A nanobody against the TsaE protein, change by change

The target is the tRNA threonylcarbamoyladenosine biosynthesis protein TsaE from Actinomycetes.

Target sequence: MQQFGLKLAANLQIGDLIILEGPLGAGKTRLAQSIGKGLLVKSEITSPTFVIVKNYQGRTPFIHADAYRLLDSPIGGLQDLDLDTENSVTVVEWGKNFANQLNDQYLQITISIIDEFKRELKVSSVGERWKSLNL

Starting nanobody, numbered straight along the chain: QVQLQESGGGLVQAGGSLRLSCAASGYIFRIEASGWYRQAPGKEREFVAAIISGGRTDYADSVKGRFTISRDNAKNTVYLQMNSLKPEDTAVYYCAALIFNGEAGVYWGQGTQVTVSS

The predicted pose of the binder on its target:
Amino acid sequence: MQQFGLKLAANLQIGDLIILEGPLGAGKTRLAQSIGKGLLVKSEITSPTFVIVKNYQGRTPFIHADAYRLLDSPIGGLQDLDLDTENSVTVVEWGKNFANQLNDQYLQITISIIDEFKRELKVSSVGERWKSLNL
Amino acid sequence: QVQLQESGGGLVQAGGSLRLSCAASGYIFRIEASGWYRQAPGKEREFVAAIISGGRTDYADSVKGRFTISRDNAKNTVYLQMNSLKPEDTAVYYCAALIFNGEAGVYWGQGTQVTVSS
Repeated sequence: MQQFGLKLAANLQIGDLIILEGPLGAGKTRLAQSIGKGLLVKSEITSPTFVIVKNYQGRTPFIHADAYRLLDSPIGGLQDLDLDTENSVTVVEWGKNFANQLNDQYLQITISIIDEFKRELKVSSVGERWKSLNL
Repeated sequence: QVQLQESGGGLVQAGGSLRLSCAASGYIFRIEASGWYRQAPGKEREFVAAIISGGRTDYADSVKGRFTISRDNAKNTVYLQMNSLKPEDTAVYYCAALIFNGEAGVYWGQGTQVTVSS
């Protein structure tokens, strides 16, 4: 998990959008933390669940959002939060349904629980930005 | 074992210059990104500058035009050239790097003191 996040961070640039999917407890927040560490974010990255969005500064601005609480909302979403995704690397937990509101190009990482010690990561992408990704 | 070592800090008069170095040692395949942070007394640690393997740089607004980050890949060393120093630049300066050596890791230095007197 951590090695994947650090290696992914090496490929990231301002404007990139990463969507994290998977069941509760799959490790989405841990992956977001690893990405932030790879971007040289100094502060501890914590779950943004109650505030929905947290902003950090590393070698790029870094936005960490958790859209779980928005899944029950009938209308609206992340666009109401005025996220500066064009000038940041953005990671959205539970963000699949909101990805196209934020960027027409994005990387989605789906985490599956194999057993208590193993996770599987499925990587899929939308747009030409991500076609040369080598992890 | 990968380690980062800062050097080049010290006392300097306002308007003067210093060059900080951050040397990485150990088994290093690639340094993917490096950066400088600083922490003034009573303040939170703040971003100063970063450079990535492709050469792209980024700077905090407060240092833009005065500070220049660079690197020497042959020496695994990152530099921060600090010109036109102000008393407000007084802080402990820390370097950080994302380094690949069979595995990926993030490393931080111990810090070097920069003091700018008026």

No measured affinity stands behind anything said here about binding; structures and outcomes alike are computed predictions.

Identify the impact of A33Y, a change in the binder's first CDR loop, on the predicted binding strength of this binder.

Predicted binding strength decreases against the reference, meaning the best design so far, here the starting nanobody. The binder's small A33 only grazes the target's L40 and R59. With Y33 the model offers no trustworthy placement, so no new contacts can be read. Size is a likely reason: a large aromatic ring needs room that alanine does not. The reference keeps A33.

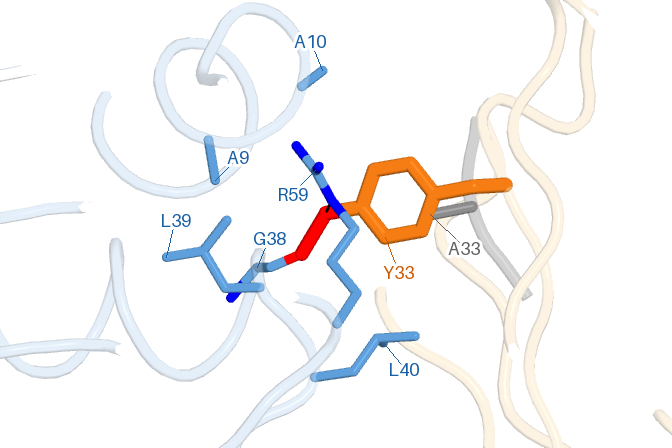
A33Y close up, with the old side chain in gray, the new one in orange and target residues including L40 and R59 in blue. These views use one predicted model apiece and draw its polar contacts as dashes; some don't hold up in repeat predictions, and the text doesn't count them.

How is predicted binding affected by G35V, also in the first CDR loop?

Positively. G35 has no side chain and makes only slight contact with the target's L40. V35 rests firmly against both L40 and R59. The gain probably comes from the added nonpolar surface, which suits a leucine and the carbon chain of an arginine. V35 is carried forward in the new reference.

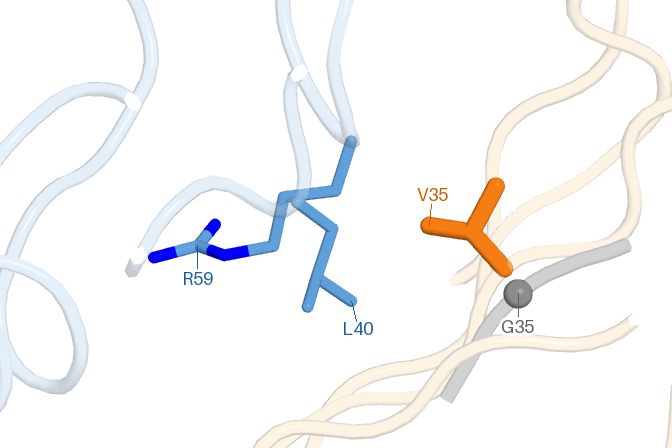
G35V close up, with the target's L40 and R59.

We would like to know whether the A96F variant, changed in the third CDR loop, should be considered a downgrade from the reference.

Yes, a large downgrade by prediction. A96 sits lightly beside the target's L40. Once it becomes F96, the model cannot place the complex reliably, so the ring's contacts are unknown. A phenylalanine would normally suit a leucine, so the trouble may be finding space for it in this version of the binder. The reference keeps A96.

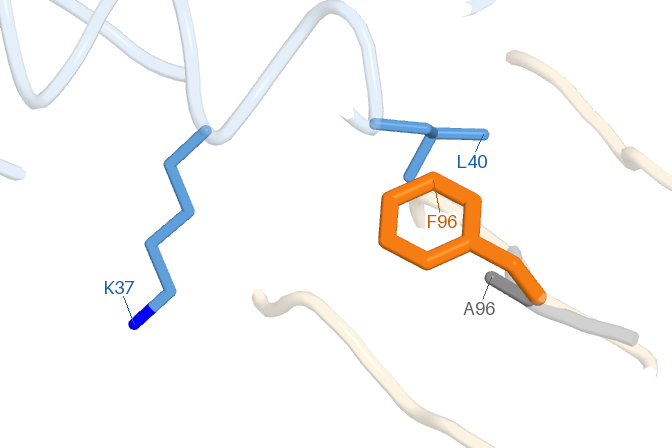
A96F laid onto the earlier design's pose, with the target's K37 and L40.

Which better describes the D58P variant, changed in the second CDR loop: a stronger predicted binder than the reference, or a weaker one?

Neither; it is predicted to bind about equally well. D58 makes marginal contact with the target's R59, and so does P58. Losing a negative charge near an arginine might be expected to cost something, but D58 forms no salt bridge here, which may be why little changes. D58 stays in the reference.

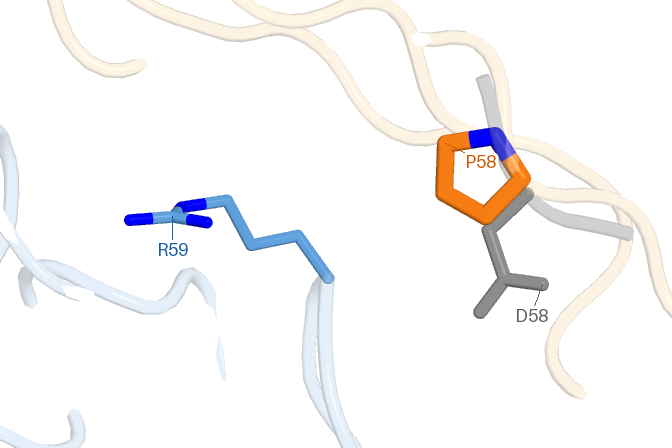
D58P close up, with the target's R59.

How would you characterise the impact of A33S + A96D + L98E, one change in the first CDR loop and two in the third, on the bound state?

The bound state is predicted to be strongly destabilised. In the reference, L98 lies against the target's A10, while A33 and A96 have only light contact around L40, with A33 also near R59. The variant has no dependable pose. Placing acids where the binder had nonpolar side chains is a plausible cause, but three changes made together cannot be told apart. None is kept.

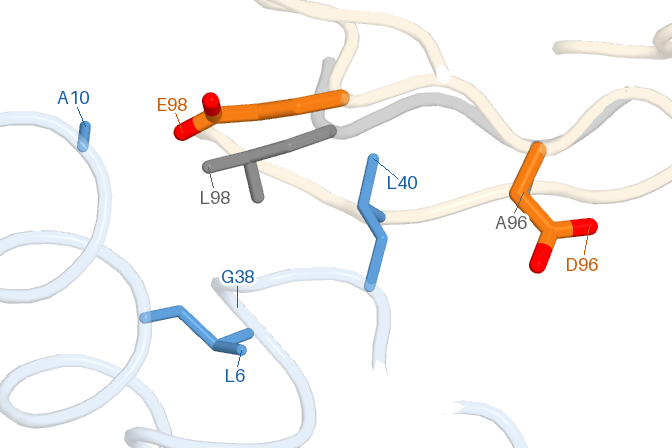
A96D and L98E laid onto the earlier design's pose, with the target's L6, A10, G38 and L40.

Is the effect of L98E alone on predicted affinity positive, negative, or null?

Negative, and large. This single change in the third CDR loop is enough to leave the model without a reliable pose. L98 covers the target's A10, and a charged glutamate is probably a poor replacement for leucine against an alanine. The result shows that L98E needs no help to do harm, though it does not clear A33S or A96D. The reference retains L98.

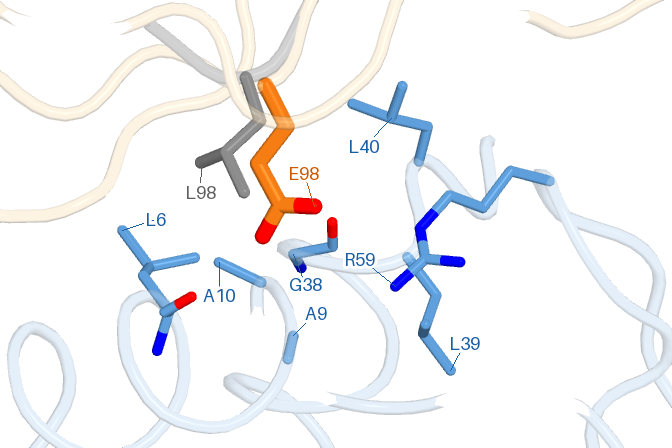
L98E laid onto the earlier design's pose, with target residues including L6, A10, G38 and L40.

Identify the impact of V35I, in the first CDR loop, on the predicted binding strength of this binder.

Predicted binding strength is essentially unaffected. V35 already lies against the target's L40 and R59; I35 keeps both and also reaches G58. The two side chains are similar in character, and the slightly larger one seems to add nothing that counts. V35 remains in the reference.

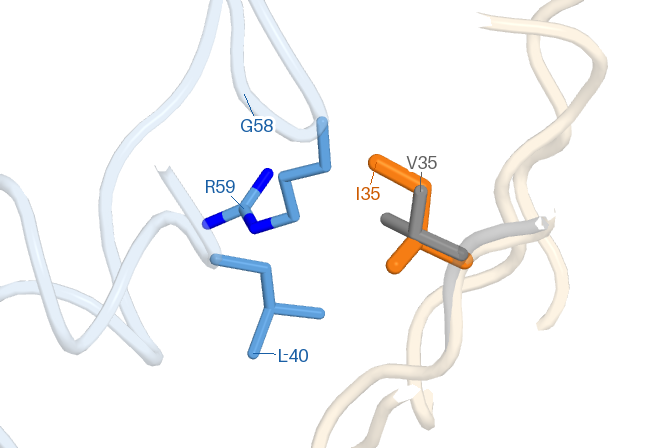
V35I close up, with the target's L40, G58 and R59.

How is predicted binding affected by I52E + D58N + A104W, two changes in the second CDR loop and one in the third?

Positively. I52 already rests on the target's R59; E52 stays there and adds a salt bridge, pairing opposite charges. N58 still makes only light contact, now with Q57 as well as R59. W104 keeps the backbone hydrogen bond to Q3 and the contact with L6, while spreading onto K7 and A10. Nearby, Y37 gains contact with K42 and L98 with G38, while E103 loses Q3. The added charge pairing and aromatic surface may both help, but the shares cannot be separated. All three changes enter the reference.

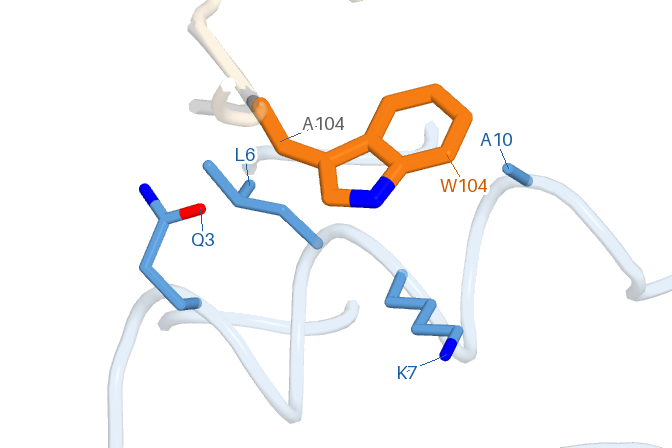
A104W close up, with the target's Q3, L6, K7 and A10.

Should the S34A variant, changed in the first CDR loop, be considered a downgrade from the reference?

No, essentially a lateral move by prediction. S34 and A34 both make only slight contact with the target's L40. The serine's hydroxyl forms no recorded bond to the target, so its loss would be expected to matter little. The reference keeps S34.

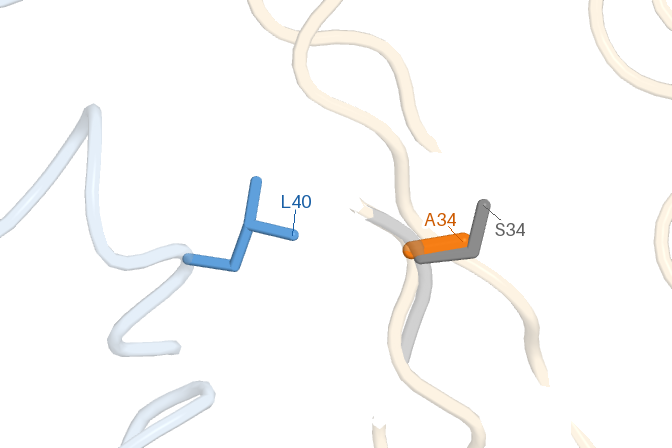
S34A close up, with the target's L40.

Which better describes the V35T + R56I + G105V variant, with one change in each CDR loop: a stronger predicted binder than the reference, or a weaker one?

A weaker one. T35 still touches the target's L40 and R59, and V105, like G105, stays at the margin of L6. R56 has a faint contact with Q13 that I56 lacks, while the unchanged N58 gains a hydrogen bond to the backbone of R59. These contacts do not explain the loss, and the three changes cannot be ranked against one another. None is adopted.

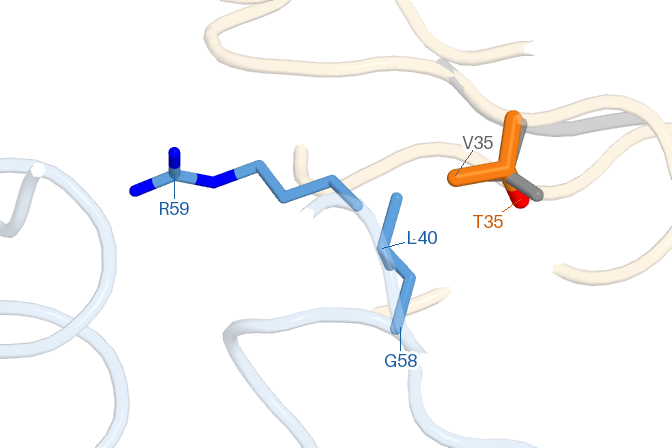
V35T close up, with the target's L40, G58 and R59.

How would you characterise the impact of E32I + V35W + A97I, two changes in the first CDR loop and one in the third, on the bound state?

The bound state is predicted to be strongly destabilised. In the reference, E32 lies against the target's A10, V35 against L40 and R59, and A97 lightly beside L40. The variant yields no pose worth reading. Tryptophan is much larger than valine, so crowding at position 35 is a reasonable suspicion, but this round does not isolate it. The reference is unchanged.

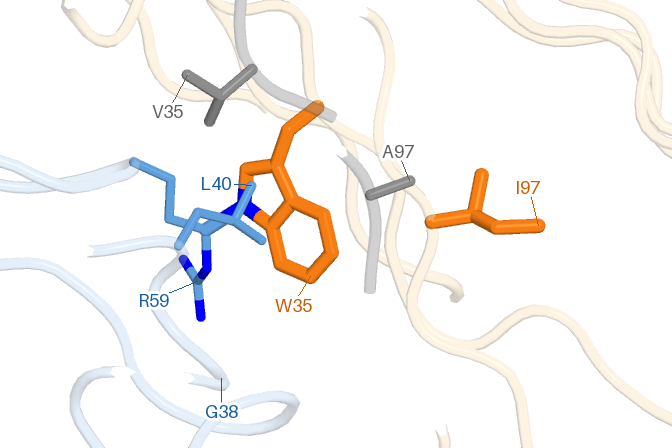
V35W and A97I close up, with the target's G38, L40 and R59.

Is the effect of V35F, a lone change in the first CDR loop, on predicted affinity positive, negative, or null?

Negative, and large. V35 sits snugly on the target's L40 and R59, but with F35 no reliable arrangement emerges. Since isoleucine is tolerated here, the problem is probably not nonpolar character but the greater bulk of an aromatic ring. V35 stays.

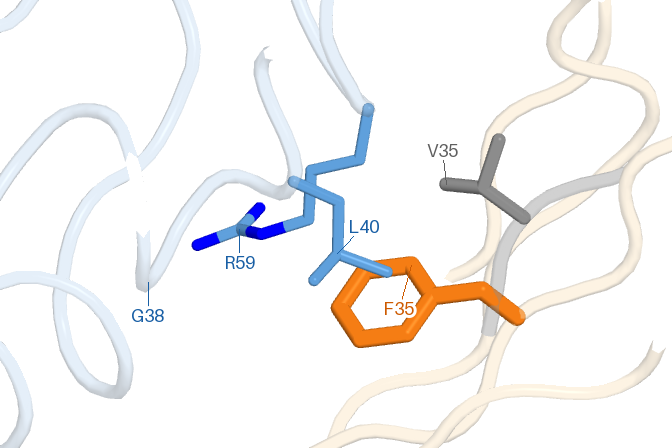
V35F close up, with the target's G38, L40 and R59.

Identify the impact of E32T + A97F + L98F, one change in the first CDR loop and two in the third, on the predicted binding strength of this binder.

Predicted binding strength decreases. T32 still meets the target's A10, and F97 touches L40 as lightly as A97 did. F98 even widens its reach, from A10 and G38 to L6 and L40 as well. More contact does not bring a better result here; the contacts leave the loss unexplained, and the changes cannot be separated. The reference keeps all three original residues.

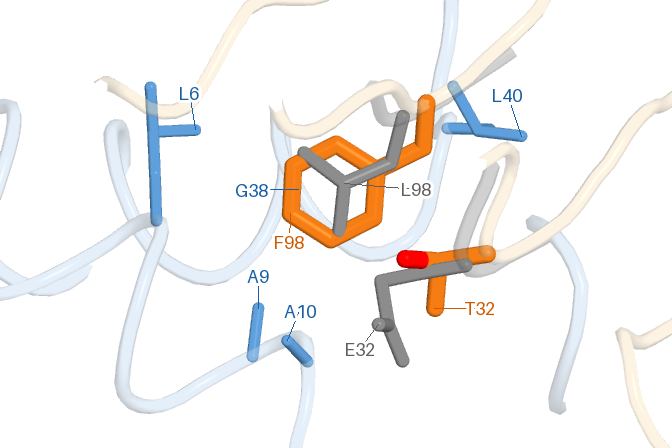
E32T and L98F close up, with the target's L6, A10, G38 and L40.

How is predicted binding affected by A33S + S34A + A96F, two changes in the first CDR loop and one in the third?

Positively. S33 and A34 make the same slight contacts as their predecessors, S33 with the target's L40 and R59, A34 with L40. F96 now lies firmly on L40, where A96 only brushed it. R45 gains a hydrogen bond from its backbone to K42, and L98 lets go of G38. Nonpolar contact between F96 and L40 is the likeliest benefit. F96 did badly alone in an earlier reference; the partner changes or those adopted since may make room for it, but no round tests which. All three are carried forward.

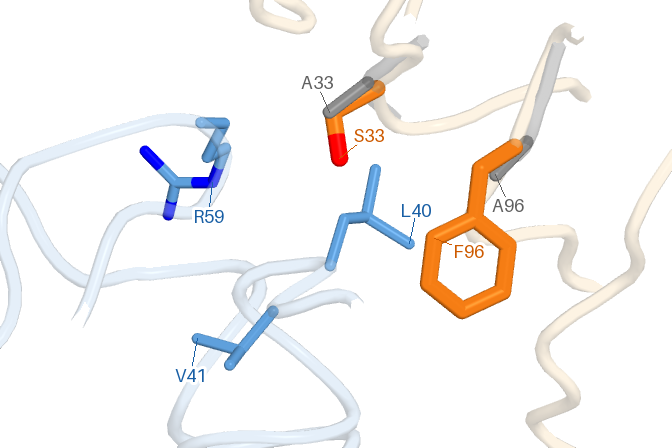
A33S and A96F close up, with the target's L40, V41 and R59.

Should the R56Q variant, changed in the second CDR loop, be considered a downgrade from the reference?

Yes, a downgrade by prediction. Neither R56 nor Q56 holds a steady contact with the target, so any effect is indirect. Elsewhere, R45 loses its backbone hydrogen bond to K42 and sits near that lysine's like charge, although F96 gains contact with K42 and L98 with G38. Why a change at 56 should bring this about is not clear. R56 stays.

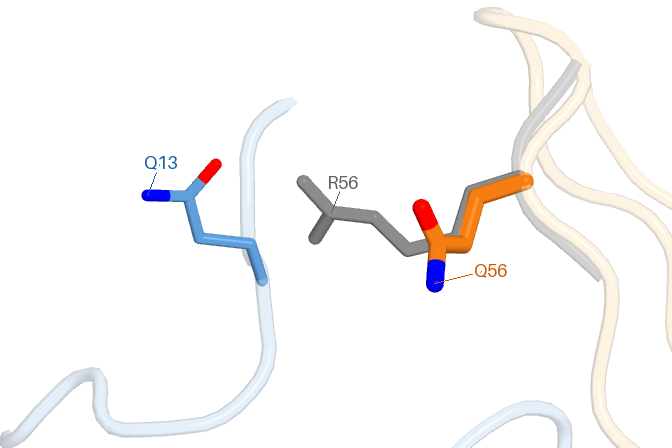
R56Q close up, with the target's Q13.

Which better describes the S33N + V35G + E52T variant, with two changes in the first CDR loop and one in the second: a stronger predicted binder than the reference, or a weaker one?

A much weaker one. S33 has only slight contact with the target's L40 and R59, but V35 rests on both, and E52 holds a salt bridge with R59. The variant has no reliable pose. Removing the valine side chain and the glutamate's charge together plausibly loosens the hold on R59, though the round cannot divide the blame. The reference stands.

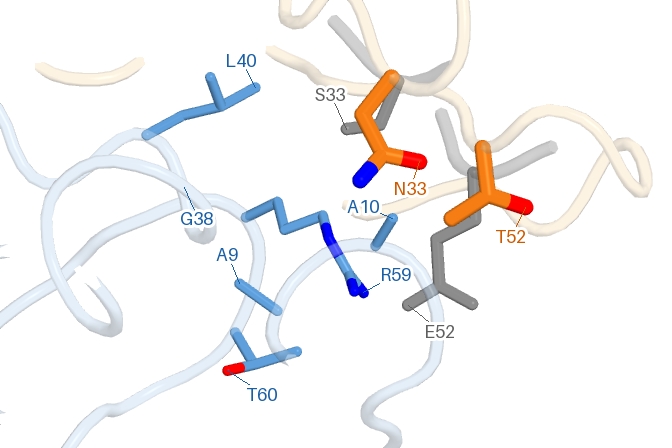
S33N and E52T close up, with target residues including A10, L40, R59 and T60.

How would you characterise the impact of S33L + N58Y + E103F, one change in each CDR loop, on the bound state?

The bound state is predicted to be strongly destabilised. All three original residues touch the target only lightly: S33 at L40 and R59, N58 at Q57, R59 and P61, and E103 at Q3. The larger replacements leave no dependable pose, perhaps because these edges lack room for so much bulk. Which one matters most is unknown, and none is kept.

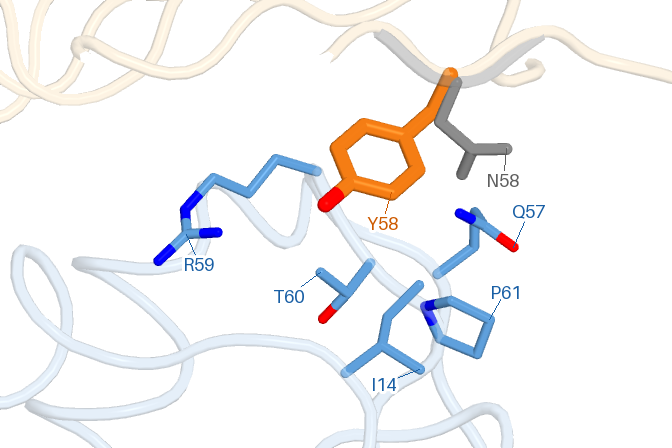
N58Y laid onto the earlier design's pose, with the target's I14, Q57, R59, T60 and P61.

Is the effect of V106W, in the third CDR loop, on predicted affinity positive, negative, or null?

Negative, and large. V106 fits against the target's K37 and L40. With W106 the model finds no credible placement. Both side chains are largely nonpolar, so the much greater size of tryptophan is the likelier obstacle. The reference keeps V106.

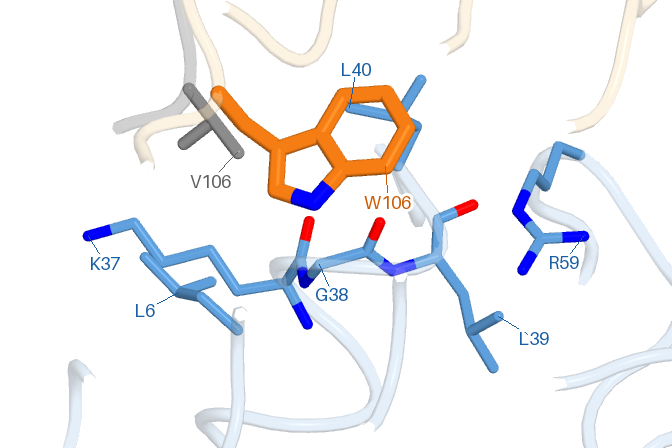
V106W laid onto the earlier design's pose, with target residues including K37, G38 and L40.

Which design, then, is the overall best? It is the reference that came out of the A33S + S34A + A96F round, which also carries G35V, I52E, D58N and A104W. It is predicted to be far better than the starting nanobody.

Final nanobody: QVQLQESGGGLVQAGGSLRLSCAASGYIFRIESAVWYRQAPGKEREFVAAIESGGRTNYADSVKGRFTISRDNAKNTVYLQMNSLKPEDTAVYYCFALIFNGEWGVYWGQGTQVTVSS

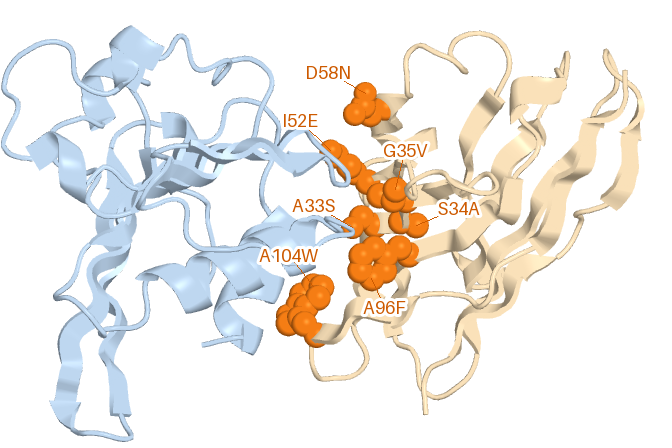
The whole final complex, with the target in pale blue, the binder in pale orange and the side chains that differ from the start as orange spheres.

What does this target want from a binder? The predictions favor nonpolar side chains of the right size around the target's L40. At 35, valine or isoleucine serves, while phenylalanine fails alone; glycine is poorer than valine. At 106, valine is favored over tryptophan. At 96, phenylalanine reaches L40 well, but only in the later setting, so its success seems to depend on its neighbors.

Near A10, leucine at 98 is favored, and glutamate there is strongly disfavored. Phenylalanine at 98 appears only in a losing combination, so it remains unsettled. W104 covers L6, K7 and A10 in the best design, though its own share of the gain is unproven.

R59 is the place for a negative charge: E52 forms a salt bridge there, again with credit shared among changes. Y37, R45 and W108 meet K42, and F47 meets Q57 and G58; these framework positions are never varied, so they are best left alone rather than declared essential.

What should be avoided? Chiefly, an acid in place of L98, and large rings at tight positions such as 33, 35 and 106. Position 56 is a caution too: arginine is favored over glutamine despite having no steady contact. Touching more of the target is not, by itself, a sign of a better predicted binder.